The binder covers a face of the target built mainly from beta strands and their connecting loops, where acidic side chains lie among tyrosines and small hydrophobic residues. The target is a DUF2283 domain-containing protein from a marine sediment metagenome, possibly a single domain of it, and the binder is a nanobody of 112 residues. All structures and outcomes described here are computed, and none has been measured in an assay.

Target sequence: MIKHVEYDRKANAIYIYFSDKAVAHTKKLDDMRYIDYDSEDAIVGVELLRVNDAVITDNLPNRAEIERALANKGIRAYA

Starting nanobody: EVQLVESGGGLVQAGGSLRLSCVASGIDLSRRMAAWYRQPPGNERDWVATILRAATVYADSVKGRFTVSRDNAKNTLYLQMNSLEPEDTATYYCWDFYHEIWGQGTLVTVSS

Predicted structure:
């Protein structure tokens, strides 16, 4: 469940966070998408870049929830 | 309660370097997007850079010269400024996206 969304329109970047736990490691899906995990491999957050080019949601955790959050910010998403 | 304190500004010659610090209290910057902005004398605040957890995005005017980093143990955000130019003269602020607050700023003056 998404706890908060931070959107910087100047940087064209979004951070979606799922917990308040510390990040232990990060998985890079590609140059525009990163998934942050805690020490127990639970999701902490998702980093999305270049969001004005639309966001690819394939392989993101909680994909439907993230797609709704992006739509609420006016950001296009596709698989 | 929630406070951001910038420091490290000063007078520097063109071509020189400075490192700015932003120390946070009342919030944990390691889990938040944060940004550096600057306000040149007599002008509006301009965006400089934004840092996420793994990624950092820079304004075109500072790319290759400025680097953002953080020290999570000290709850501190840094701005390393190299190859400074007179147009970099400004008061530099850090910004917290969650509480929408600014620090008080630190003045950087770059002389030719």
């Amino acid at each position: 469940m998404i706890k908060h969304v931070e959107y910087d329109r100047k940087a064209n970047a979004i951070y979606i966070y799922f917990s308040d736990k510390a990040v232990a490691h990060t998985k890079k899906l590609d140059d525009m998408r990163y998934i942050d995990y805690d020490s127990e491999d639970a999701i902490v957050g998702v980093e999305l870049l270049r969001v004005n080019d639309a966001v690819i949601t394939d392989n993101l955790p909680n994909r439907a929830e993230i797609e709704r959050a992006l739509a609420n910010k006016g950001i296009r998403a596709y698989a | 309660e929630v406070q951001l304190v910038e420091s490290g500004g000063g007078l520097v010659q063109a071509g020189g370097s400075l490192r700015l610090s932003c120390v946070a209290s009342g919030i944990d910057l390691s889990r938040r997007m944060a940004a550096w902005y600057r306000q040149p004398p007599g002008n509006e605040r301009d965006w400089v850079a934004t840092i996420l957890r793994a990624a950092t995005v820079y304004a075109d005017s500072v790319k290759g010269r400025f680097t953002v980093s953080r020290d999570n143990a000290k709850n501190t955000l840094y701005l390393q400024m190299n190859s400074l130019e007179p147009e970099d003269t400004a008061t530099y602020y850090c910004w917290d996206f969650y509480h929408e607050i600014w620090g008080q700023g630190t003045l950087v003056t770059v002389s030719s």

Residues are numbered sequentially along each chain, without an antibody numbering scheme, and substitutions are always in the binder. At the start, the binder's CDR1 lies along target E6, Y15 and Y17 and reaches the loop around D20. CDR2 extends from target D8 and A11 to Y34, D36, E47 and L49. CDR3 meets target H4, E6 and D8, while framework residue W47 rests against target K10 and A11.

## Mutant 1: CDR1 and CDR2

R31->N/L52->Y/R53->S gives a predicted loss against the starting design. Binder R31 hydrogen-bonds to the backbone of target D20 and K21, whereas asparagine bonds to that of V23. Y52 keeps the leucine's neighbours, but S53 only grazes the target and lacks the arginine's contact with target Y15 and backbone hydrogen bond to E47. The thinner contact at 53 may matter, although the three effects cannot be separated.

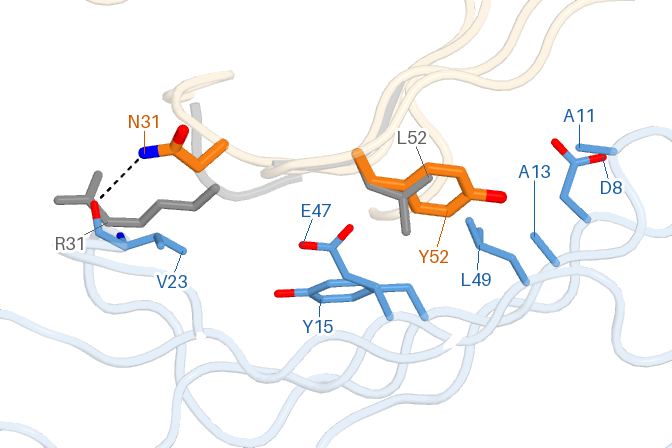
R31->N and L52->Y near target Y15, V23, E47 and L49, with the old binder laid onto the new pose, old side chains gray, new ones orange and target residues blue. These views use one predicted model apiece and draw its polar contacts as dashes; the text counts only contacts that most of the models share.

## Mutant 2: position 50

With T50->D, computed binding goes down. The threonine, in CDR2, hydrogen-bonds to target D8 and touches A11. Aspartate occupies the same place but loses the bond and brings a negative charge next to D8. Repulsion between the carboxylates is the likely cause, despite a new salt bridge from binder R53 to target D36.

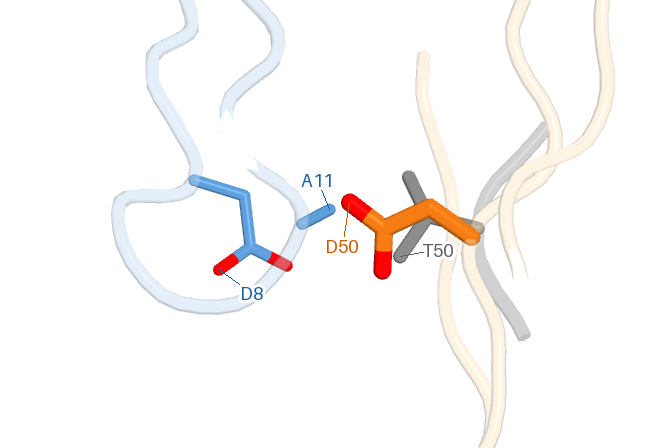
T50->D beside target D8 and A11.

## Mutant 3: position 32

R32->K leaves computed binding about the same. In CDR1, the arginine lies against target Y17 and hydrogen-bonds to it, and lysine keeps the contact and the charge without the bond. That bond therefore seems to contribute little, and the starting design is retained.

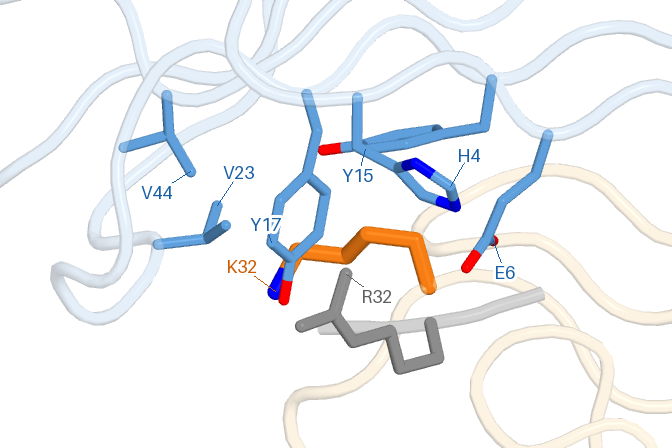
R32->K with target E6, Y15 and Y17.

## Mutant 4: position 97

F97->N is favored by the calculation and becomes the best design so far. The CDR3 phenylalanine presses against target E6 and D8, while asparagine only brushes these residues and Y7. A small polar group plausibly suits two carboxylates better than a ring that screens them from water. Binder R53 also gains a salt bridge with target D36, and the backbone of R31 a hydrogen bond to target Y17, so part of the effect may be indirect.

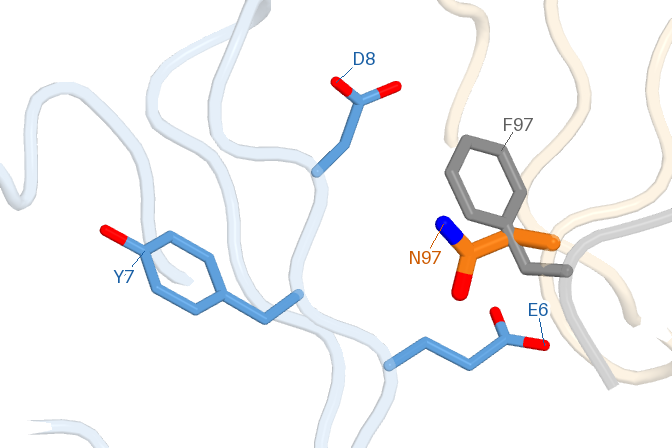
F97->N beside target E6, Y7 and D8.

## Mutant 5: position 97

For N97->T, the prediction is essentially unchanged. Threonine, like asparagine, makes only light contact with target E6 and D8. The two are both small, polar and uncharged, which suggests that these properties count for more than exact shape. N97 stays.

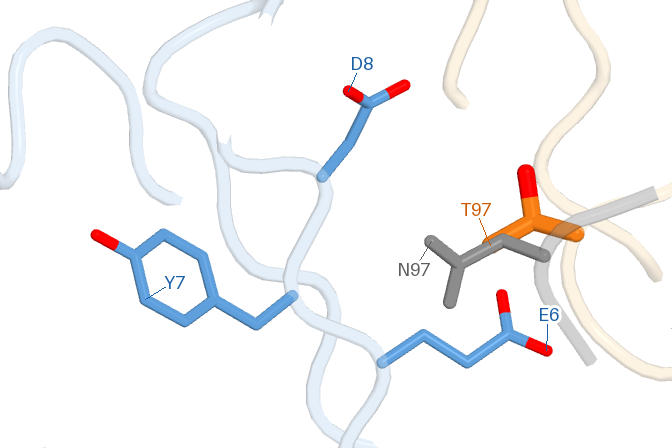
N97->T beside target E6, Y7 and D8.

## Mutant 6: position 98

Y98->W yields a predicted gain and joins N97 in the best design so far. The CDR3 tyrosine lies against target H4 and E6 and hydrogen-bonds to E6 through its backbone. Tryptophan preserves all of this and also reaches target Y17. With no other contact changing, the wider aromatic surface is the probable source of the gain.

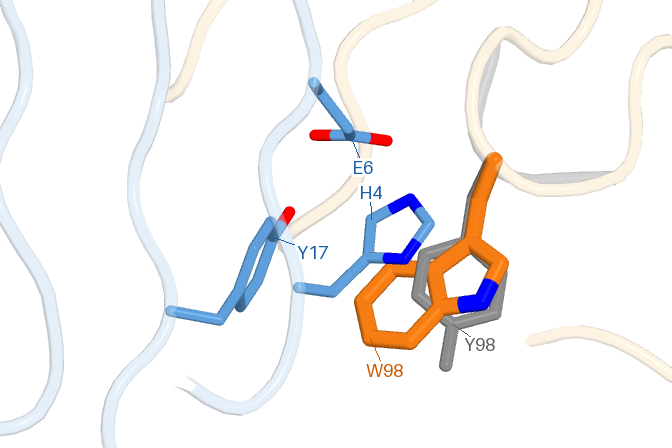
Y98->W with target H4, E6 and Y17.

## Mutant 7: all three CDRs

R31->N/T50->V/N97->D has little net effect on computed binding and is not kept. N31 gives up the arginine's hydrogen bonds to target Y17 and the S19 backbone. V50 still touches target A11 but has no hydroxyl to offer D8, and D97 retains the asparagine's contacts, which in this model are with target E6 and the Y7 backbone. Compensation may come from binder Y37, which now hydrogen-bonds to D8, and binder R32, which forms a salt bridge with E6.

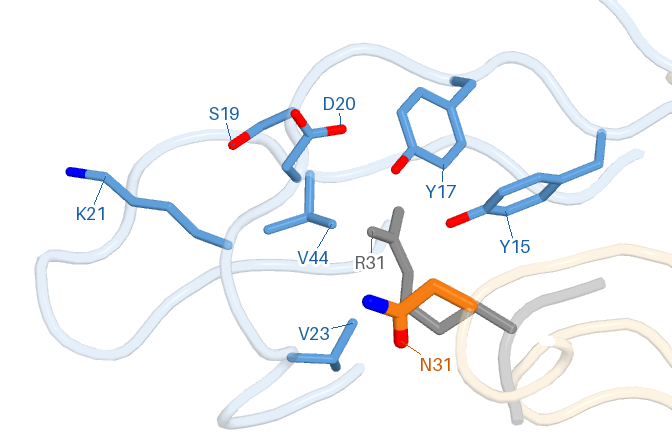
R31->N with target Y15, Y17, S19, D20 and K21.

## Mutant 8: position 32

The calculation is indifferent to R32->Y. In the best design so far, the arginine only skims target E6 and Y17, and tyrosine skims E6 alone. Trading a positive charge for an aromatic ring at no apparent cost suggests a peripheral position, and R32 is retained.

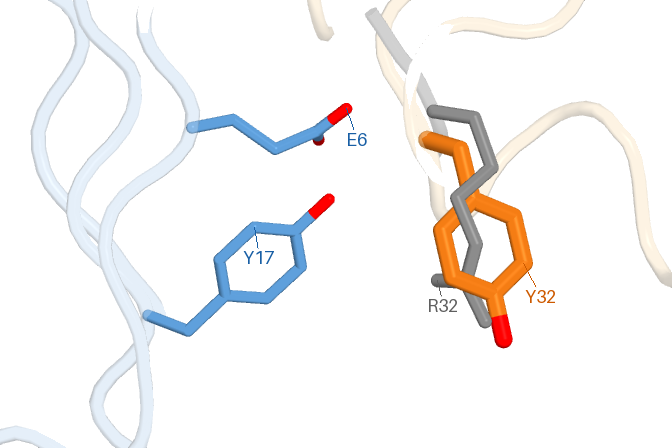
R32->Y near target E6 and Y17.

## Mutant 9: CDR1 and CDR2

R31->K/T50->Q/L52->S produces a large predicted loss. The original residues engage target Y17 and S19 (R31), D8 and A11 (T50), and A13, E47 and L49 (L52). The mutant cannot be placed reliably on the target, so its contacts are unknown. Serine removes hydrophobic surface and glutamine is longer than the threonine it replaces, but no single substitution can be blamed.

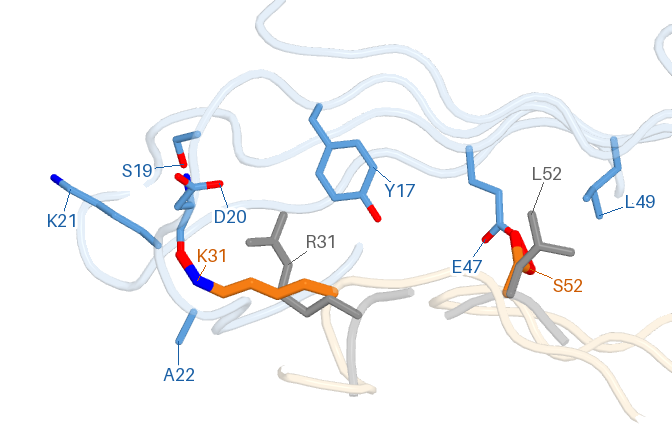
R31->K and L52->S with target Y17, S19, E47 and L49.

## Mutant 10: CDR2

Computed binding goes down sharply with T50->Y/L52->H/R53->H. Y50 hydrogen-bonds to target E47 in place of D8. H52 bonds to target Y17 and E47 but leaves the leucine's hydrophobic partners, A13 and L49, and H53 exchanges the salt bridge with target D36 for a hydrogen bond. The backbone of binder residues 53 to 55 no longer bonds to E47. Together, the three rings appear to disturb the seating of CDR2 more than their new bonds can repay.

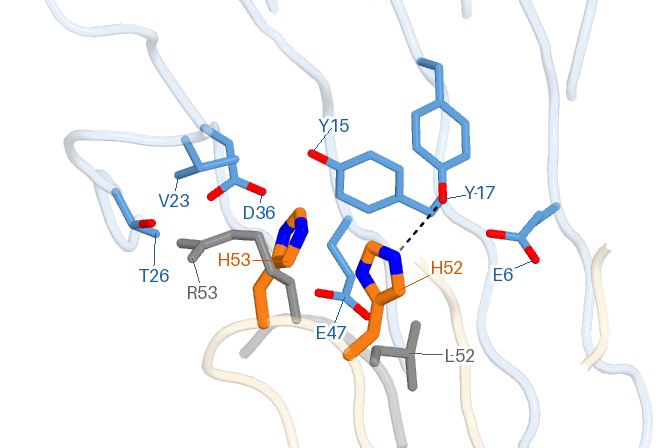
R53->H and L52->H with target Y15, Y17, D36 and E47.

## Mutant 11: position 97

N97->D, now on its own, is disfavored by the calculation. Asparagine touches target E6 and hydrogen-bonds to the Y7 backbone, whereas aspartate loses these contacts and places a negative charge near E6. The side chains are almost the same size, which points to repulsion. Mutant 7 may tolerate the same substitution because binder R32 pairs with E6 there.

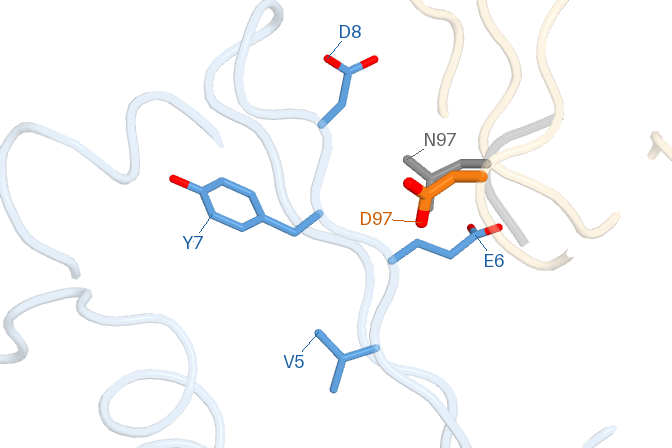
N97->D beside target E6, Y7 and D8.

## Mutant 12: position 53

R53->K brings neither a predicted gain nor a loss, and is not carried forward. The CDR2 arginine touches target V23, forms a salt bridge with D36, and hydrogen-bonds to T26 and, through its backbone, to E47. Lysine lacks these bonds but hydrogen-bonds to target Y15 and lies against Y15, V23, D36 and E47. The arginine's polar network thus appears replaceable.

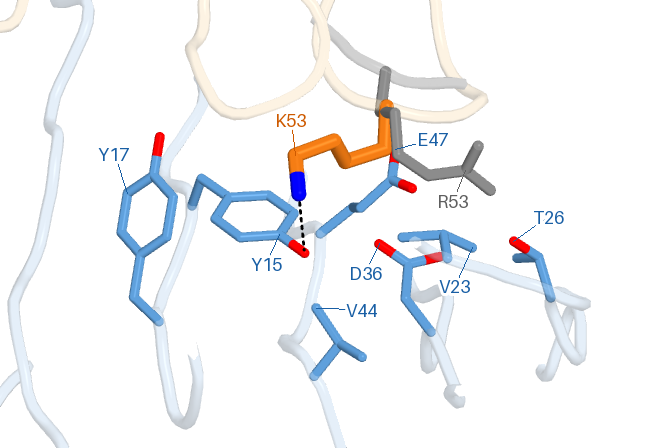
R53->K with target Y15, V23, T26, D36 and E47.

## Mutant 13: CDR1 and CDR2

After D28->S/L29->I/R53->P, computed binding holds level, and the best design so far stands. CDR1 positions 28 and 29 make no lasting contact with the target before or after. Proline has neither a charge nor a backbone NH, and it replaces the arginine's polar bonds with close contact to target Y15 and E47. This suggests that position 53 need not be positive, despite its acidic neighbours.

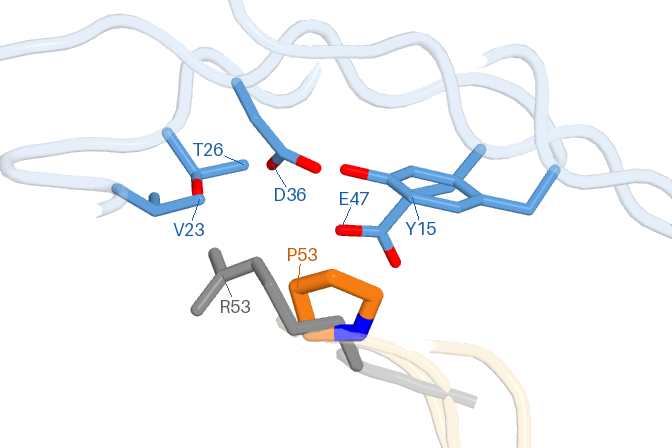
R53->P with target Y15, V23, D36 and E47.

## Mutant 14: position 55

A predicted loss follows from A55->Y. Both residues touch target L49 and hydrogen-bond to E47 through the CDR2 backbone, so the contacts do not explain the result. The ring finds no additional partner, and its bulk may be awkward in this part of the loop.

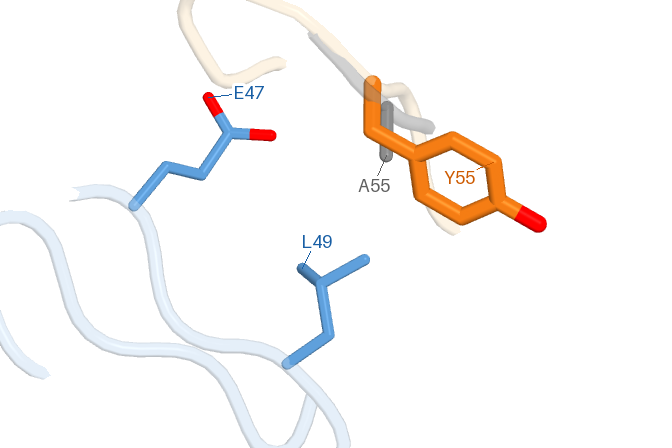
A55->Y beside target E47 and L49.

## Mutant 15: CDR1 and CDR2

Computed binding goes down for R31->N/R32->H/A54->S. N31 lacks the arginine's bonds to target Y17 and S19, while H32 stays as marginal as R32. S54 adds a side-chain hydrogen bond to target E47 but loses the alanine's contact with Y34. Next to it, binder R53 loses its salt bridge with D36 and its backbone bond to E47. The cost could arise in either loop.

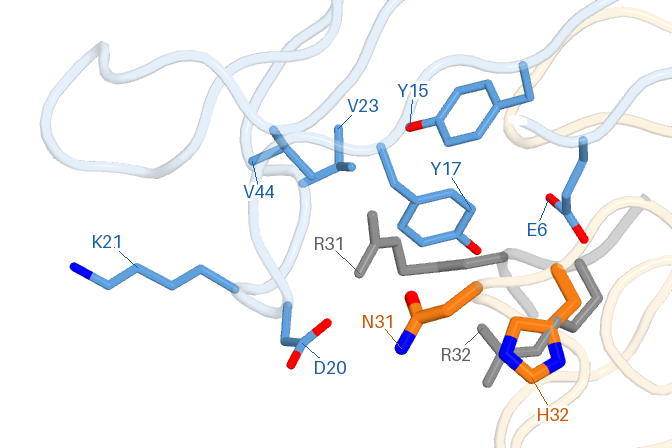
R31->N and R32->H with target E6, Y17, D20 and K21.

## Mutant 16: CDR1 and CDR2

With D28->S/R32->H/R53->V, computed binding goes up, and all three substitutions enter the best design so far. Position 28 remains away from the target, and H32 just reaches target E6. V53 gives up the salt bridge with D36 and the bond to T26, but fits against target Y15, V23, D36 and E47 and keeps the backbone bond to E47. Binder M33, A54 and A55 gain contact with target Y15, T26 and Y34, respectively. A compact valine may let CDR2 settle more closely, but no mutant isolates its contribution.

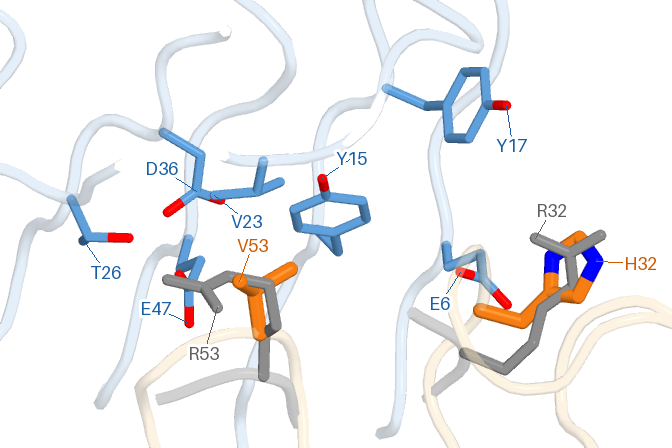
R53->V and R32->H with target E6, Y15, V23, D36 and E47.

## Mutant 17: position 100

E100->Q makes no appreciable difference to computed binding and is not kept. Neither residue at this CDR3 position has a persistent target contact, although binder N97 now hydrogen-bonds to target E6. Removing a negative charge seems to achieve little this far from the target's acidic groups.

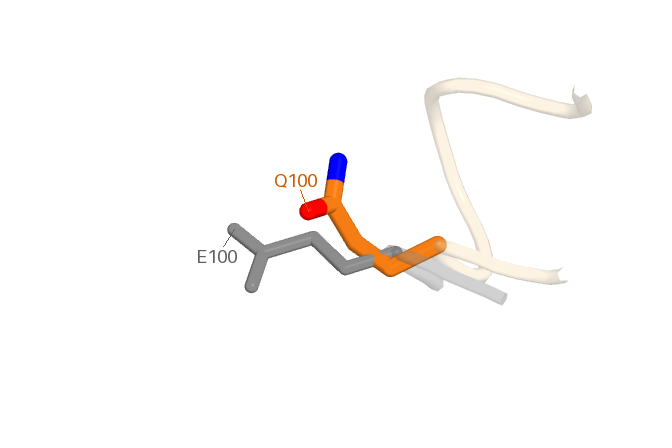
E100->Q, with no target residue close enough to be drawn.

## Mutant 18: position 34

A34->L is likewise neutral in the calculation. Neither alanine nor leucine at this CDR1 position engages the target. Binder R31 picks up hydrogen bonds to target Y15 and the V44 backbone without a predicted benefit, and A34 is retained.

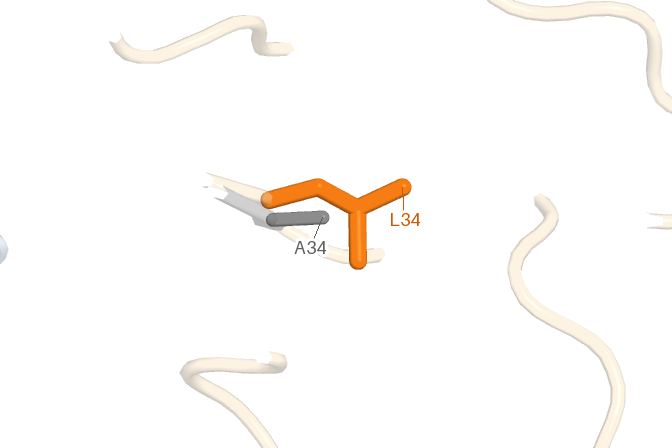
A34->L, with no target residue close enough to be drawn.

## Mutant 19: position 52

L52->R is strongly disfavored by the calculation. The CDR2 leucine lies among target A13, Y15, E47 and L49, whereas arginine touches only E47 and forms no salt bridge with it. Neighbouring binder V53 also loses contact with target V23 and D36, along with its backbone bond to E47. The site probably needs a nonpolar side chain to cover it, despite the nearby carboxylate.

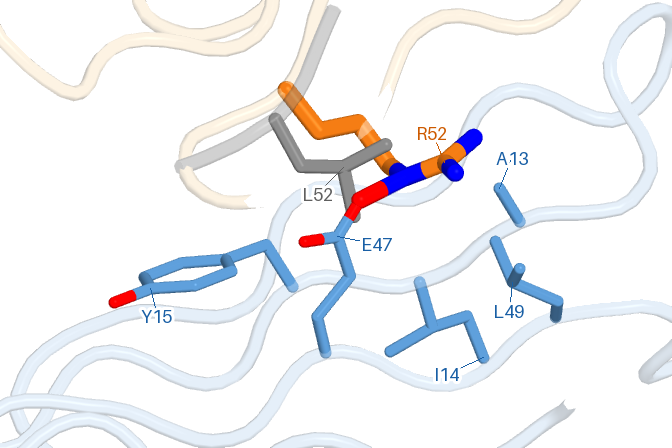
L52->R with target A13, Y15, E47 and L49.

## The resulting design

The best design overall is mutant 16, which carries D28->S/R32->H/R53->V/F97->N/Y98->W. It shows a large predicted gain over the start, and its interface is modelled with confidence.

Final nanobody: EVQLVESGGGLVQAGGSLRLSCVASGISLSRHMAAWYRQPPGNERDWVATILVAATVYADSVKGRFTVSRDNAKNTLYLQMNSLEPEDTATYYCWDNWHEIWGQGTLVTVSS

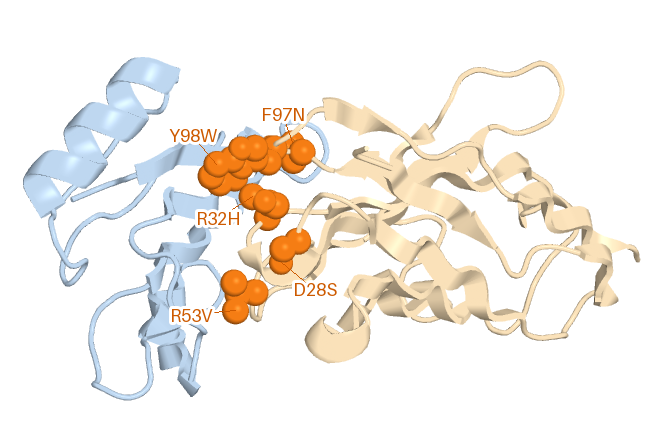
The final complex, with the target pale blue, the binder pale orange and the side chains that differ from the start as orange spheres.

## What the predictions favor

On this target, the predictions favor a compact, largely nonpolar CDR2. Binder L52 covers target A13, Y15 and L49, and every mutant that replaces it is disfavored, although only arginine is tested alone. The backbone of V53, A54 and A55 hydrogen-bonds to target E47, while their small side chains meet Y15, V23, T26, Y34 and L49. Position 53 also accommodates arginine, lysine or proline, so a salt bridge with D36 appears optional.

Near target E6 and D8, the calculation prefers small, uncharged polar residues: threonine at binder position 50, and asparagine or threonine at 97. Position 98 benefits from a broad aromatic side chain, with tryptophan spanning target H4, E6 and Y17. Binder M33, W47 and V57 complete the interface but are never varied, and R31, against target Y17, is never changed alone. Positions 32, 34 and 100 tolerate the single substitutions tried.

The predictions argue against aspartate at 50 or 97 beside the target's own carboxylates, phenylalanine at 97, tyrosine at 55 and arginine at 52. Above all, they favor preserving the hydrophobic fit of CDR2 and its backbone bonds to target E47.